Our target is a protein from Actinomycetes that contains an Activator of Hsp90 ATPase homologue 1/2-like C-terminal domain, and we may be looking at just one domain of it.

Here is the target sequence: MTAPDLEVTQVLTASPAAVASAWSSPETIEQWWGPAGFTSTVRELRFTDGGVLDIVMRSPDGAEFSNVYDFQIVDLPSRIEYAHRGSVEWGLSPSRTVVLIASDPRDPKLTRVSWLSYYATDEDRRKHLEESHAEAGARELLGRLESVAASLDRRAVTDKRHDDVERQ

And here is our starting design, a 70-residue helical minibinder: MSEEEERRYMKRFLKKAKKYFPESYEEFMRRAAELGDEEEILRLWREVKARIVEMARAAGVVSAFLRGLR

In silico complex, binder last:
Amino acid sequence: MTAPDLEVTQVLTASPAAVASAWSSPETIEQWWGPAGFTSTVRELRFTDGGVLDIVMRSPDGAEFSNVYDFQIVDLPSRIEYAHRGSVEWGLSPSRTVVLIASDPRDPKLTRVSWLSYYATDEDRRKHLEESHAEAGARELLGRLESVAASLDRRAVTDKRHDDVERQ
Amino acid sequence: MSEEEERRYMKRFLKKAKKYFPESYEEFMRRAAELGDEEEILRLWREVKARIVEMARAAGVVSAFLRGLR
């Protein structure tokens, strides 16, 4: 694997299954995908090899930014690869991201997530890293992913208690 | 930057903001129209500029948005 232009690795207080599940429905992905302070609306989600995420992100003042991502590999729970299609309007070349998900070696109830980004040119790298602050953005995004995944873990516990009661 | 240079920059910026951040543009125009003092209008302009730049940065479009303005 070629060295990424950006790597952010964090240990999340949520299970690997919940972290992987956070990608699988429009309702969940809208809660964490996108910049802090923005709201997101999924137009299309097919979370599988060759699938797509078509999403509109709205700034606090209501400006809309359409983004389309192609899922190249969805190898759950451990690996997701996707490409952002870029934007002619905004002069952005396509970029690629690899997301690695593993249980934490020290505590298997926690999840180690690595977010690896690859940019097409040195100029794109500079724009993303230096002008758009992509590292801070990725850390914020992983914090939101953690919150969503933790919520999914809590729902799973509640559902298990209901199932146990019904089997009595 | 001189006041004249800042006013020229403001005009170019606001023209682009009208297209890409129309609600912030309209807010500035509405509030500026209620101000009679040029110093107050420039203060408002700088606040609105900072908000728009931050939104453009968060959206990943700040480089393109600012191209040709400086």

The site spans helices, strands and loops. On the target side we have the aromatic rings of Phe38, Phe65 and Trp90, a loop carrying Pro60 and Asp61, and a polar region that includes Lys127, Glu131, Ser132 and His133.

Every structure and binding effect here comes from computation, with nothing measured. Mutations are always in the binder, and each variant is compared with the best design so far, which we call the reference.

## Position 20

Should the binder carry p.Tyr20Leu, its affinity for the target is predicted to fall. Tyr20, in the binder's first helix, rests against the target's Trp90. Leucine still reaches that ring, and binder Phe21 even gains contact with target Asp61. Perhaps a flat aromatic side chain covers tryptophan better than a branched one does. We keep the tyrosine.

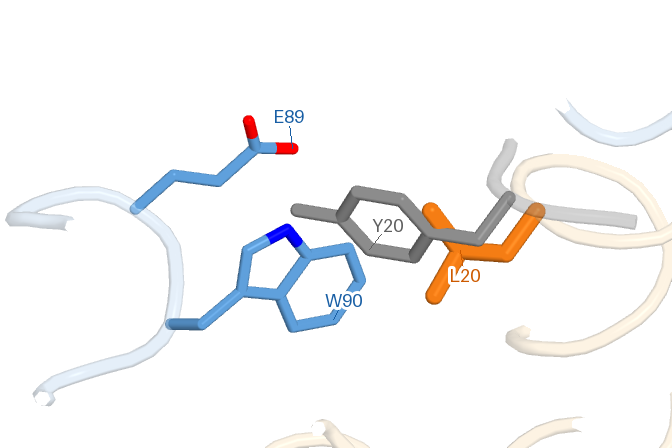
Here is p.Tyr20Leu near target Glu89 and Trp90, with the old side chain in gray, the new one in orange and the target's residues in blue. Here and below, any dashes link polar atoms that lie close in one sampled model; the description keeps to bonds found in a majority of the models.

## Position 63

p.Ser63Asn renders the binder far less potent at binding the target, according to the prediction. Ser63, in the binder's fourth helix, lies against target Lys127 and hydrogen-bonds to target Glu131. With asparagine, the model finds no convincing placement for the binder. Asparagine can form hydrogen bonds too, so its extra bulk or different geometry is the likely trouble. Serine stays.

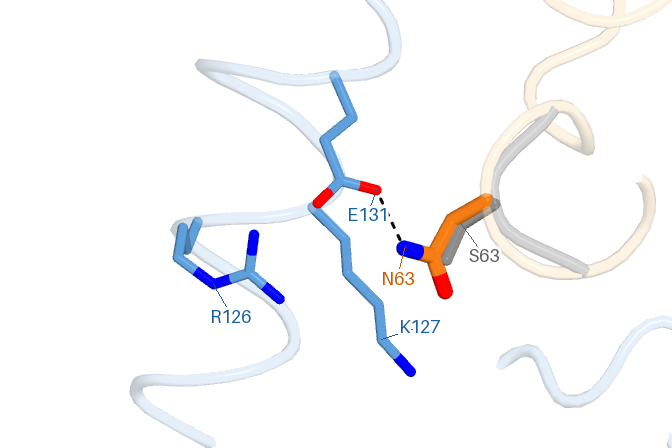
We see p.Ser63Asn beside target Arg126, Lys127 and Glu131.

## Position 69

In the p.Leu69Val variant, the binder's predicted hold on the target is stronger. This residue sits in the binder's tail, and neither leucine nor the smaller valine makes lasting contact with the target, so the contacts don't explain the gain. This variant becomes our reference.

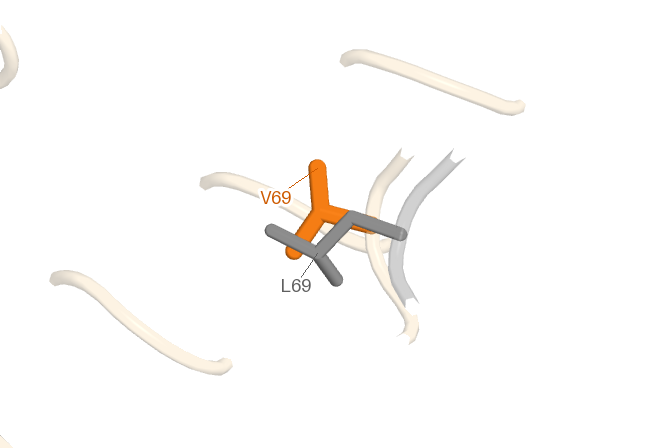
This view shows p.Leu69Val, with no target residue close enough to draw.

## Position 58

If p.Ala58Ile is made, the binder is expected to bind the target much worse. Ala58, in the binder's third helix, nestles against target Pro35 and Phe38. Those hydrophobic neighbors might seem to welcome isoleucine, yet the model no longer settles on a bound arrangement. I infer that there is room for a methyl group and little more. We keep the alanine.

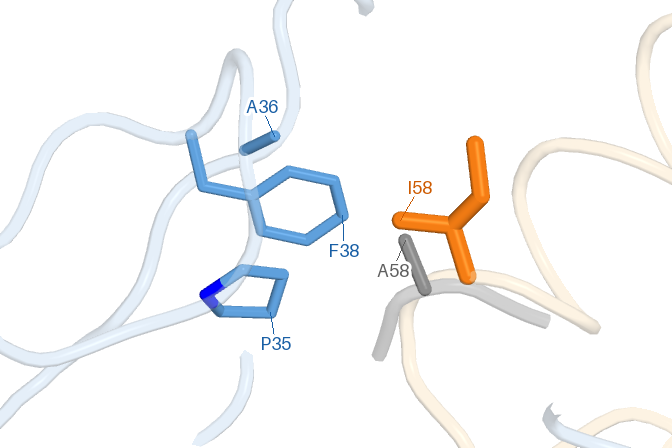
Here p.Ala58Ile appears with target Pro35, Ala36 and Phe38.

## Position 59

Should the binder carry p.Ala59Glu, its predicted affinity will fall steeply. Binder Ala59, also in the third helix, presses against the target's Phe38 and Phe65. With glutamate, the docking becomes unreliable. A longer, charged side chain would probably both crowd those rings and give up water with nothing to compensate. The reference stands.

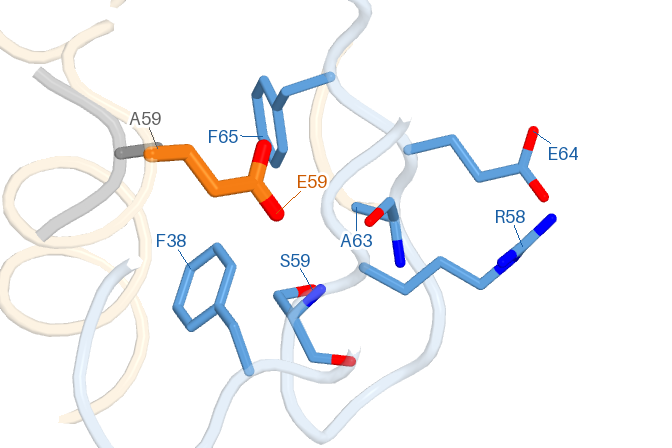
The p.Ala59Glu variant is laid onto the earlier design's pose, near target Phe38, Ser59, Ala63 and Phe65.

## Positions 24 and 70

p.Ser24Leu + p.Arg70Lys renders the binder much less potent in the model. Ser24, in the binder's second helix, hydrogen-bonds to target Asp61, while Arg70, at the binder's very end, has no regular partner on the target. The double mutant yields no trustworthy complex. Leucine's side chain cannot donate a hydrogen bond, which makes it the natural suspect, but the mutations come together and we cannot separate them. Neither is kept.

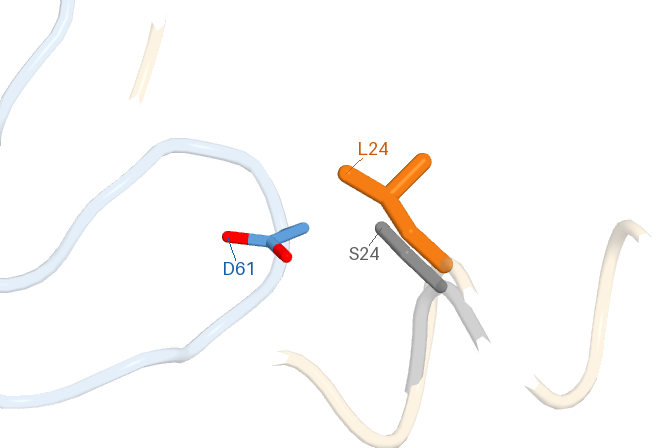
This close-up shows p.Ser24Leu next to target Asp61.

## Position 21

In the p.Phe21Leu variant, the binder's computed hold on the target is far weaker. Phe21 sits in the loop between the binder's first two helices and lies against target Ala63 and Phe65. With leucine, no dependable binding mode emerges. Being hydrophobic is apparently not enough here, and this patch seems to need the breadth of a ring. Phenylalanine remains.

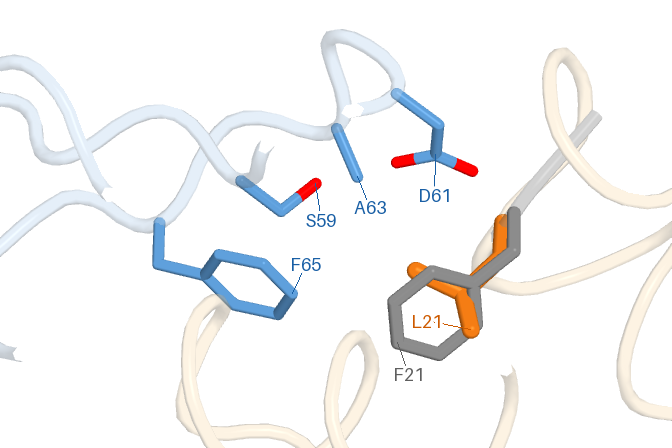
The p.Phe21Leu variant is laid onto the earlier design's pose, beside target Ser59, Asp61, Ala63 and Phe65.

## Position 65

If p.Phe65Arg is made, the binder is predicted to bind worse. This is the binder's own Phe65, in its fourth helix, and it only grazes target Trp90. The arginine variant docks differently, with a salt bridge to target Glu140 and a backbone-to-backbone hydrogen bond to target Ser132. Those contacts sound attractive, but they seem not to make up for leaving the earlier arrangement. We stay with the reference.

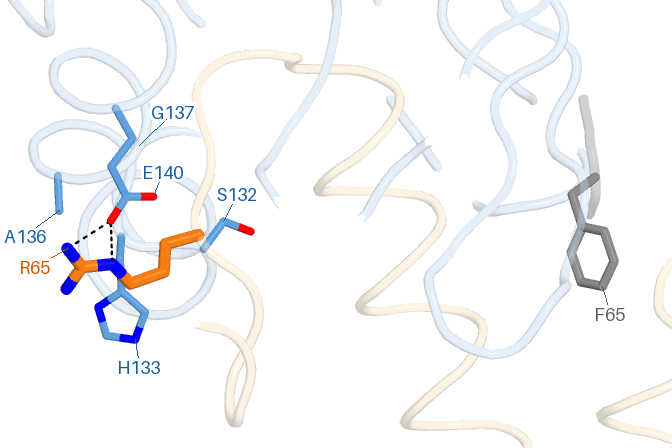
Here is p.Phe65Arg, with the old binder laid onto the new pose, near target Ser132, His133 and Glu140.

## Positions 62 and 67

Should the binder carry p.Val62Leu + p.Arg67Lys, its affinity is expected to rise. Binder Val62, in the fourth helix, rests on target Glu131, which leucine only brushes. Position 67, in the tail, stays positively charged and makes no persistent target contact either way.

The larger changes lie elsewhere. Binder Lys19 now leans on target Trp90 and hydrogen-bonds to the backbone of target Glu89, and binder Arg57 gains a hydrogen bond to the backbone of target Glu131. Meanwhile, binder Val61 and Ala64 lose their packing on that tryptophan. A small resettling of the interface may explain the gain, though we cannot credit either mutation alone. Both enter the new reference.

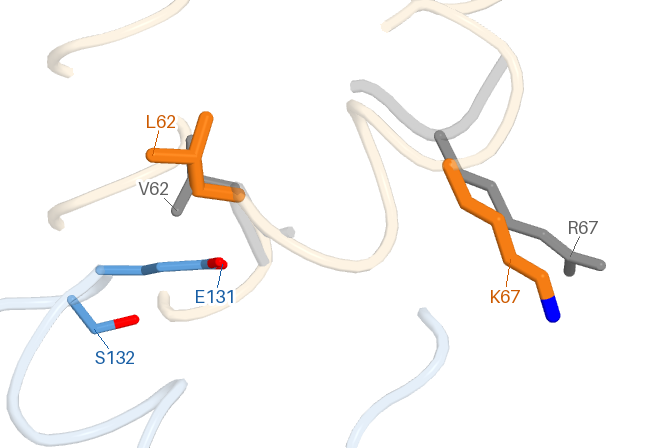
We see p.Val62Leu + p.Arg67Lys with target Glu131 and Ser132.

## Position 24

p.Ser24Asn renders the binder markedly less potent, as modelled. Serine engages target Asp61 through both side-chain and backbone hydrogen bonding. Asparagine still bonds to that aspartate, but the backbone interaction disappears, and binder Met55 comes off target Pro60. A new salt bridge from binder Arg51 to target Asp61, and new packing of binder Glu23 on target Gly62, do not make up the loss.

Together with the earlier leucine variant, this suggests that the target's loop needs a small polar partner that lets it come close. We keep serine.

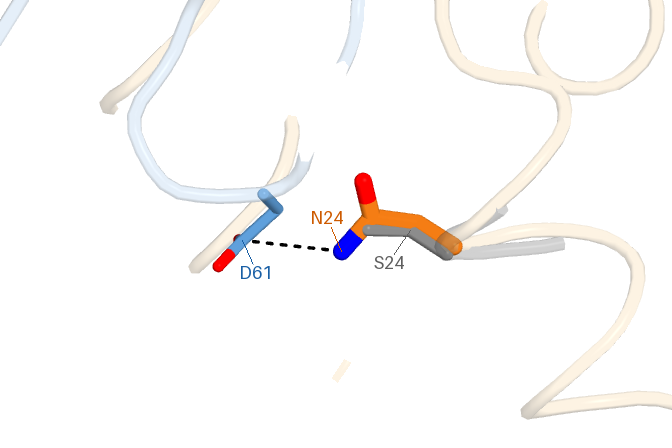
This view shows p.Ser24Asn facing target Asp61.

## Positions 19 and 20

In the p.Lys19Trp + p.Tyr20Phe variant, the predicted hold on the target is much weaker. In the reference, both of these first-helix residues lie against target Trp90, and the lysine also bonds to the backbone of target Glu89. After the change, the binder's placement is uncertain. Tryptophan replaces a flexible amine-bearing chain with rigid bulk, and phenylalanine lacks tyrosine's hydroxyl, so either could contribute. We drop both.

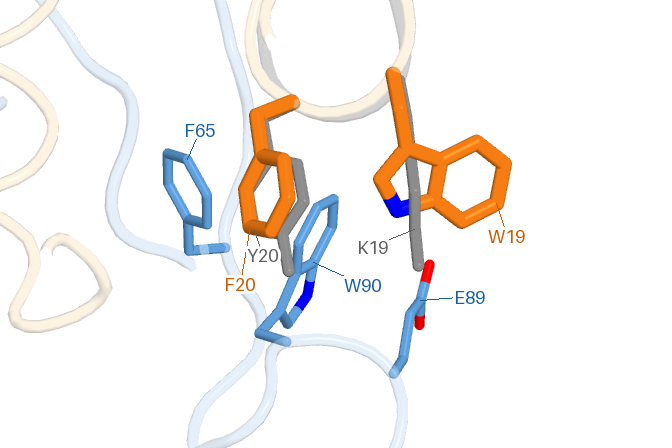
Here p.Lys19Trp + p.Tyr20Phe appears near target Phe65, Glu89 and Trp90.

## Positions 57 and 60

If p.Arg57Tyr + p.Gly60Glu is made, we expect the binder to bind far worse. Binder Arg57, in the third helix, bonds to the backbone of target Glu131 and lies along target Ser132 and His133. Binder Gly60, in the following loop, just skims target Leu92 and Ser132. The model cannot place this variant with any assurance. Tyrosine may fail to reproduce arginine's flexible reach, or glutamate may crowd the turn and bring negative charge toward target Glu131. The reference is unchanged.

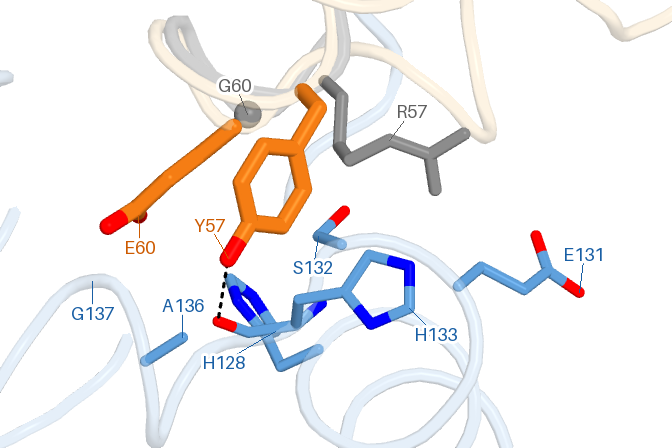
This close-up shows p.Arg57Tyr + p.Gly60Glu with target Glu131, Ser132 and His133.

## Position 23

Should the binder carry p.Glu23Ala, its computed affinity will rise. Glutamate and alanine alike make only glancing contact with target Asp61 from the binder's second helix, but binder Phe21 now packs against that aspartate as well. A plausible reading is that removing a negative charge eases repulsion and lets the loop settle closer. This is our new reference.

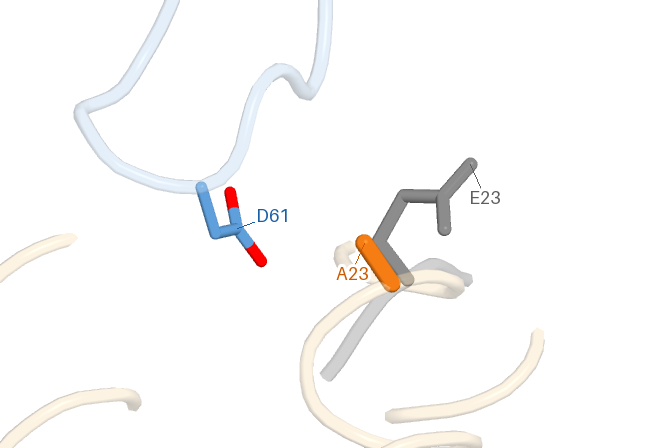
We see p.Glu23Ala beside target Asp61.

## Position 53

p.Val53Ile leaves the binder's predicted potency about where it was. This third-helix position has no sustained contact with the target before or after, so an extra methylene group presumably has little to act on. We keep valine.

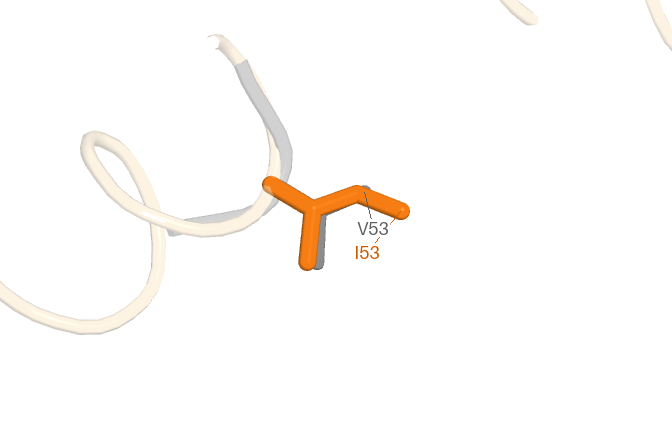
Here is p.Val53Ile, with no target residue near enough to be drawn.

## Position 48

In the p.Val48Ile variant, the modelled hold on the target is essentially unchanged. Neither side chain engages the target from this spot in the third helix, although other contacts shuffle. Binder Ala23 and Ala64 gain packing on target Asp61 and Trp90, respectively, while binder Lys19, Phe21 and Val61 lose theirs on target Trp90, Asp61 and Leu92. These shifts may simply balance out, and we do not adopt the mutation.

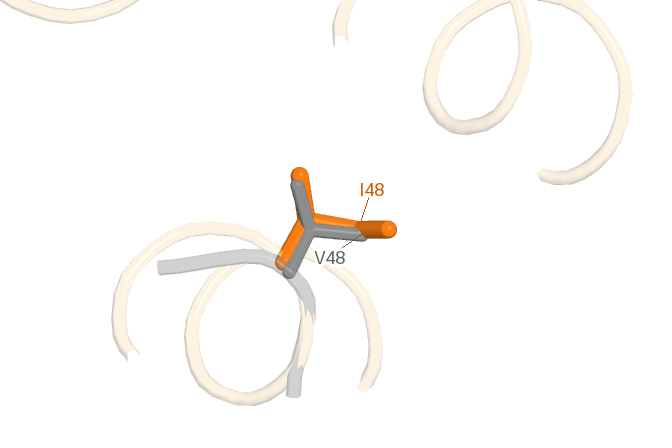
This view shows p.Val48Ile, with no target residue within drawing range.

## Position 38

If p.Glu38Asp is made, the binder is predicted to bind about equally well. The mutation shortens a third-helix side chain and keeps its negative charge. Neither version has a stable contact with the target, which fits the lack of effect. Glutamate stays.

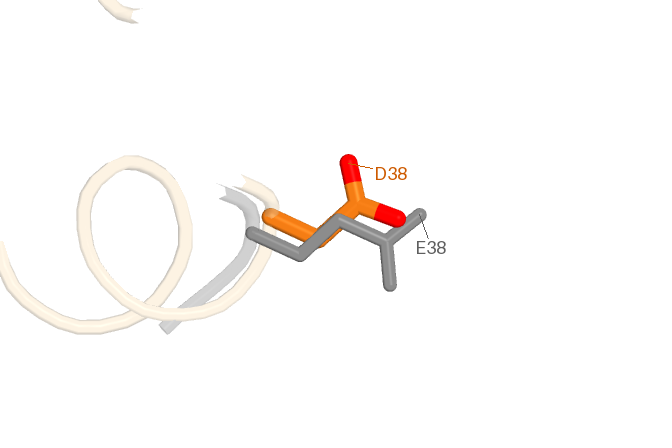
Here p.Glu38Asp appears with no target residue close enough to show.

## What this target wants

Our best design carries p.Glu23Ala + p.Val62Leu + p.Arg67Lys + p.Leu69Val. It is predicted to bind far better than the starting design, and its interface is modelled with confidence.

Its sequence is: MSEEEERRYMKRFLKKAKKYFPASYEEFMRRAAELGDEEEILRLWREVKARIVEMARAAGVLSAFLKGVR

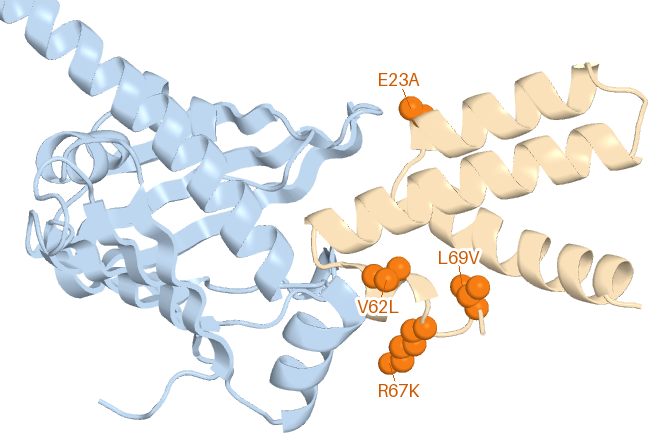
The whole final complex shows the target in pale blue, the binder in pale orange and the side chains that differ from the start as orange spheres.

Notice that the mutations we keep all lie at the edge of the interface or away from it. At the center, the predictions favor a close hydrophobic fit: small alanines at binder positions 58 and 59 against target Pro35, Phe38 and Phe65, and an aromatic ring at binder position 21 over target Ala63 and Phe65. Binder Lys19, Tyr20 and Val61 cover target Trp90, with tyrosine preferred to leucine, and binder Met55 rests on target Pro60 and Asp61. Methionine and valine at these positions go untested.

Around that center, the predictions favor serine at binder position 24 to hydrogen-bond with target Asp61, with a neutral alanine next door at 23. They favor another serine at binder position 63 against target Lys127, even though its hydrogen bond to target Glu131 is absent from the final model. They also support keeping binder Arg57, which reaches the backbone of target Glu131, and binder Gly60, though those two are only tested together.

What the predictions advise against is enlarging the small interface residues, pushing charge against the target's phenylalanines, trading the binder's aromatic contacts for leucine, and assuming that a new salt bridge will pay for a disturbed fit.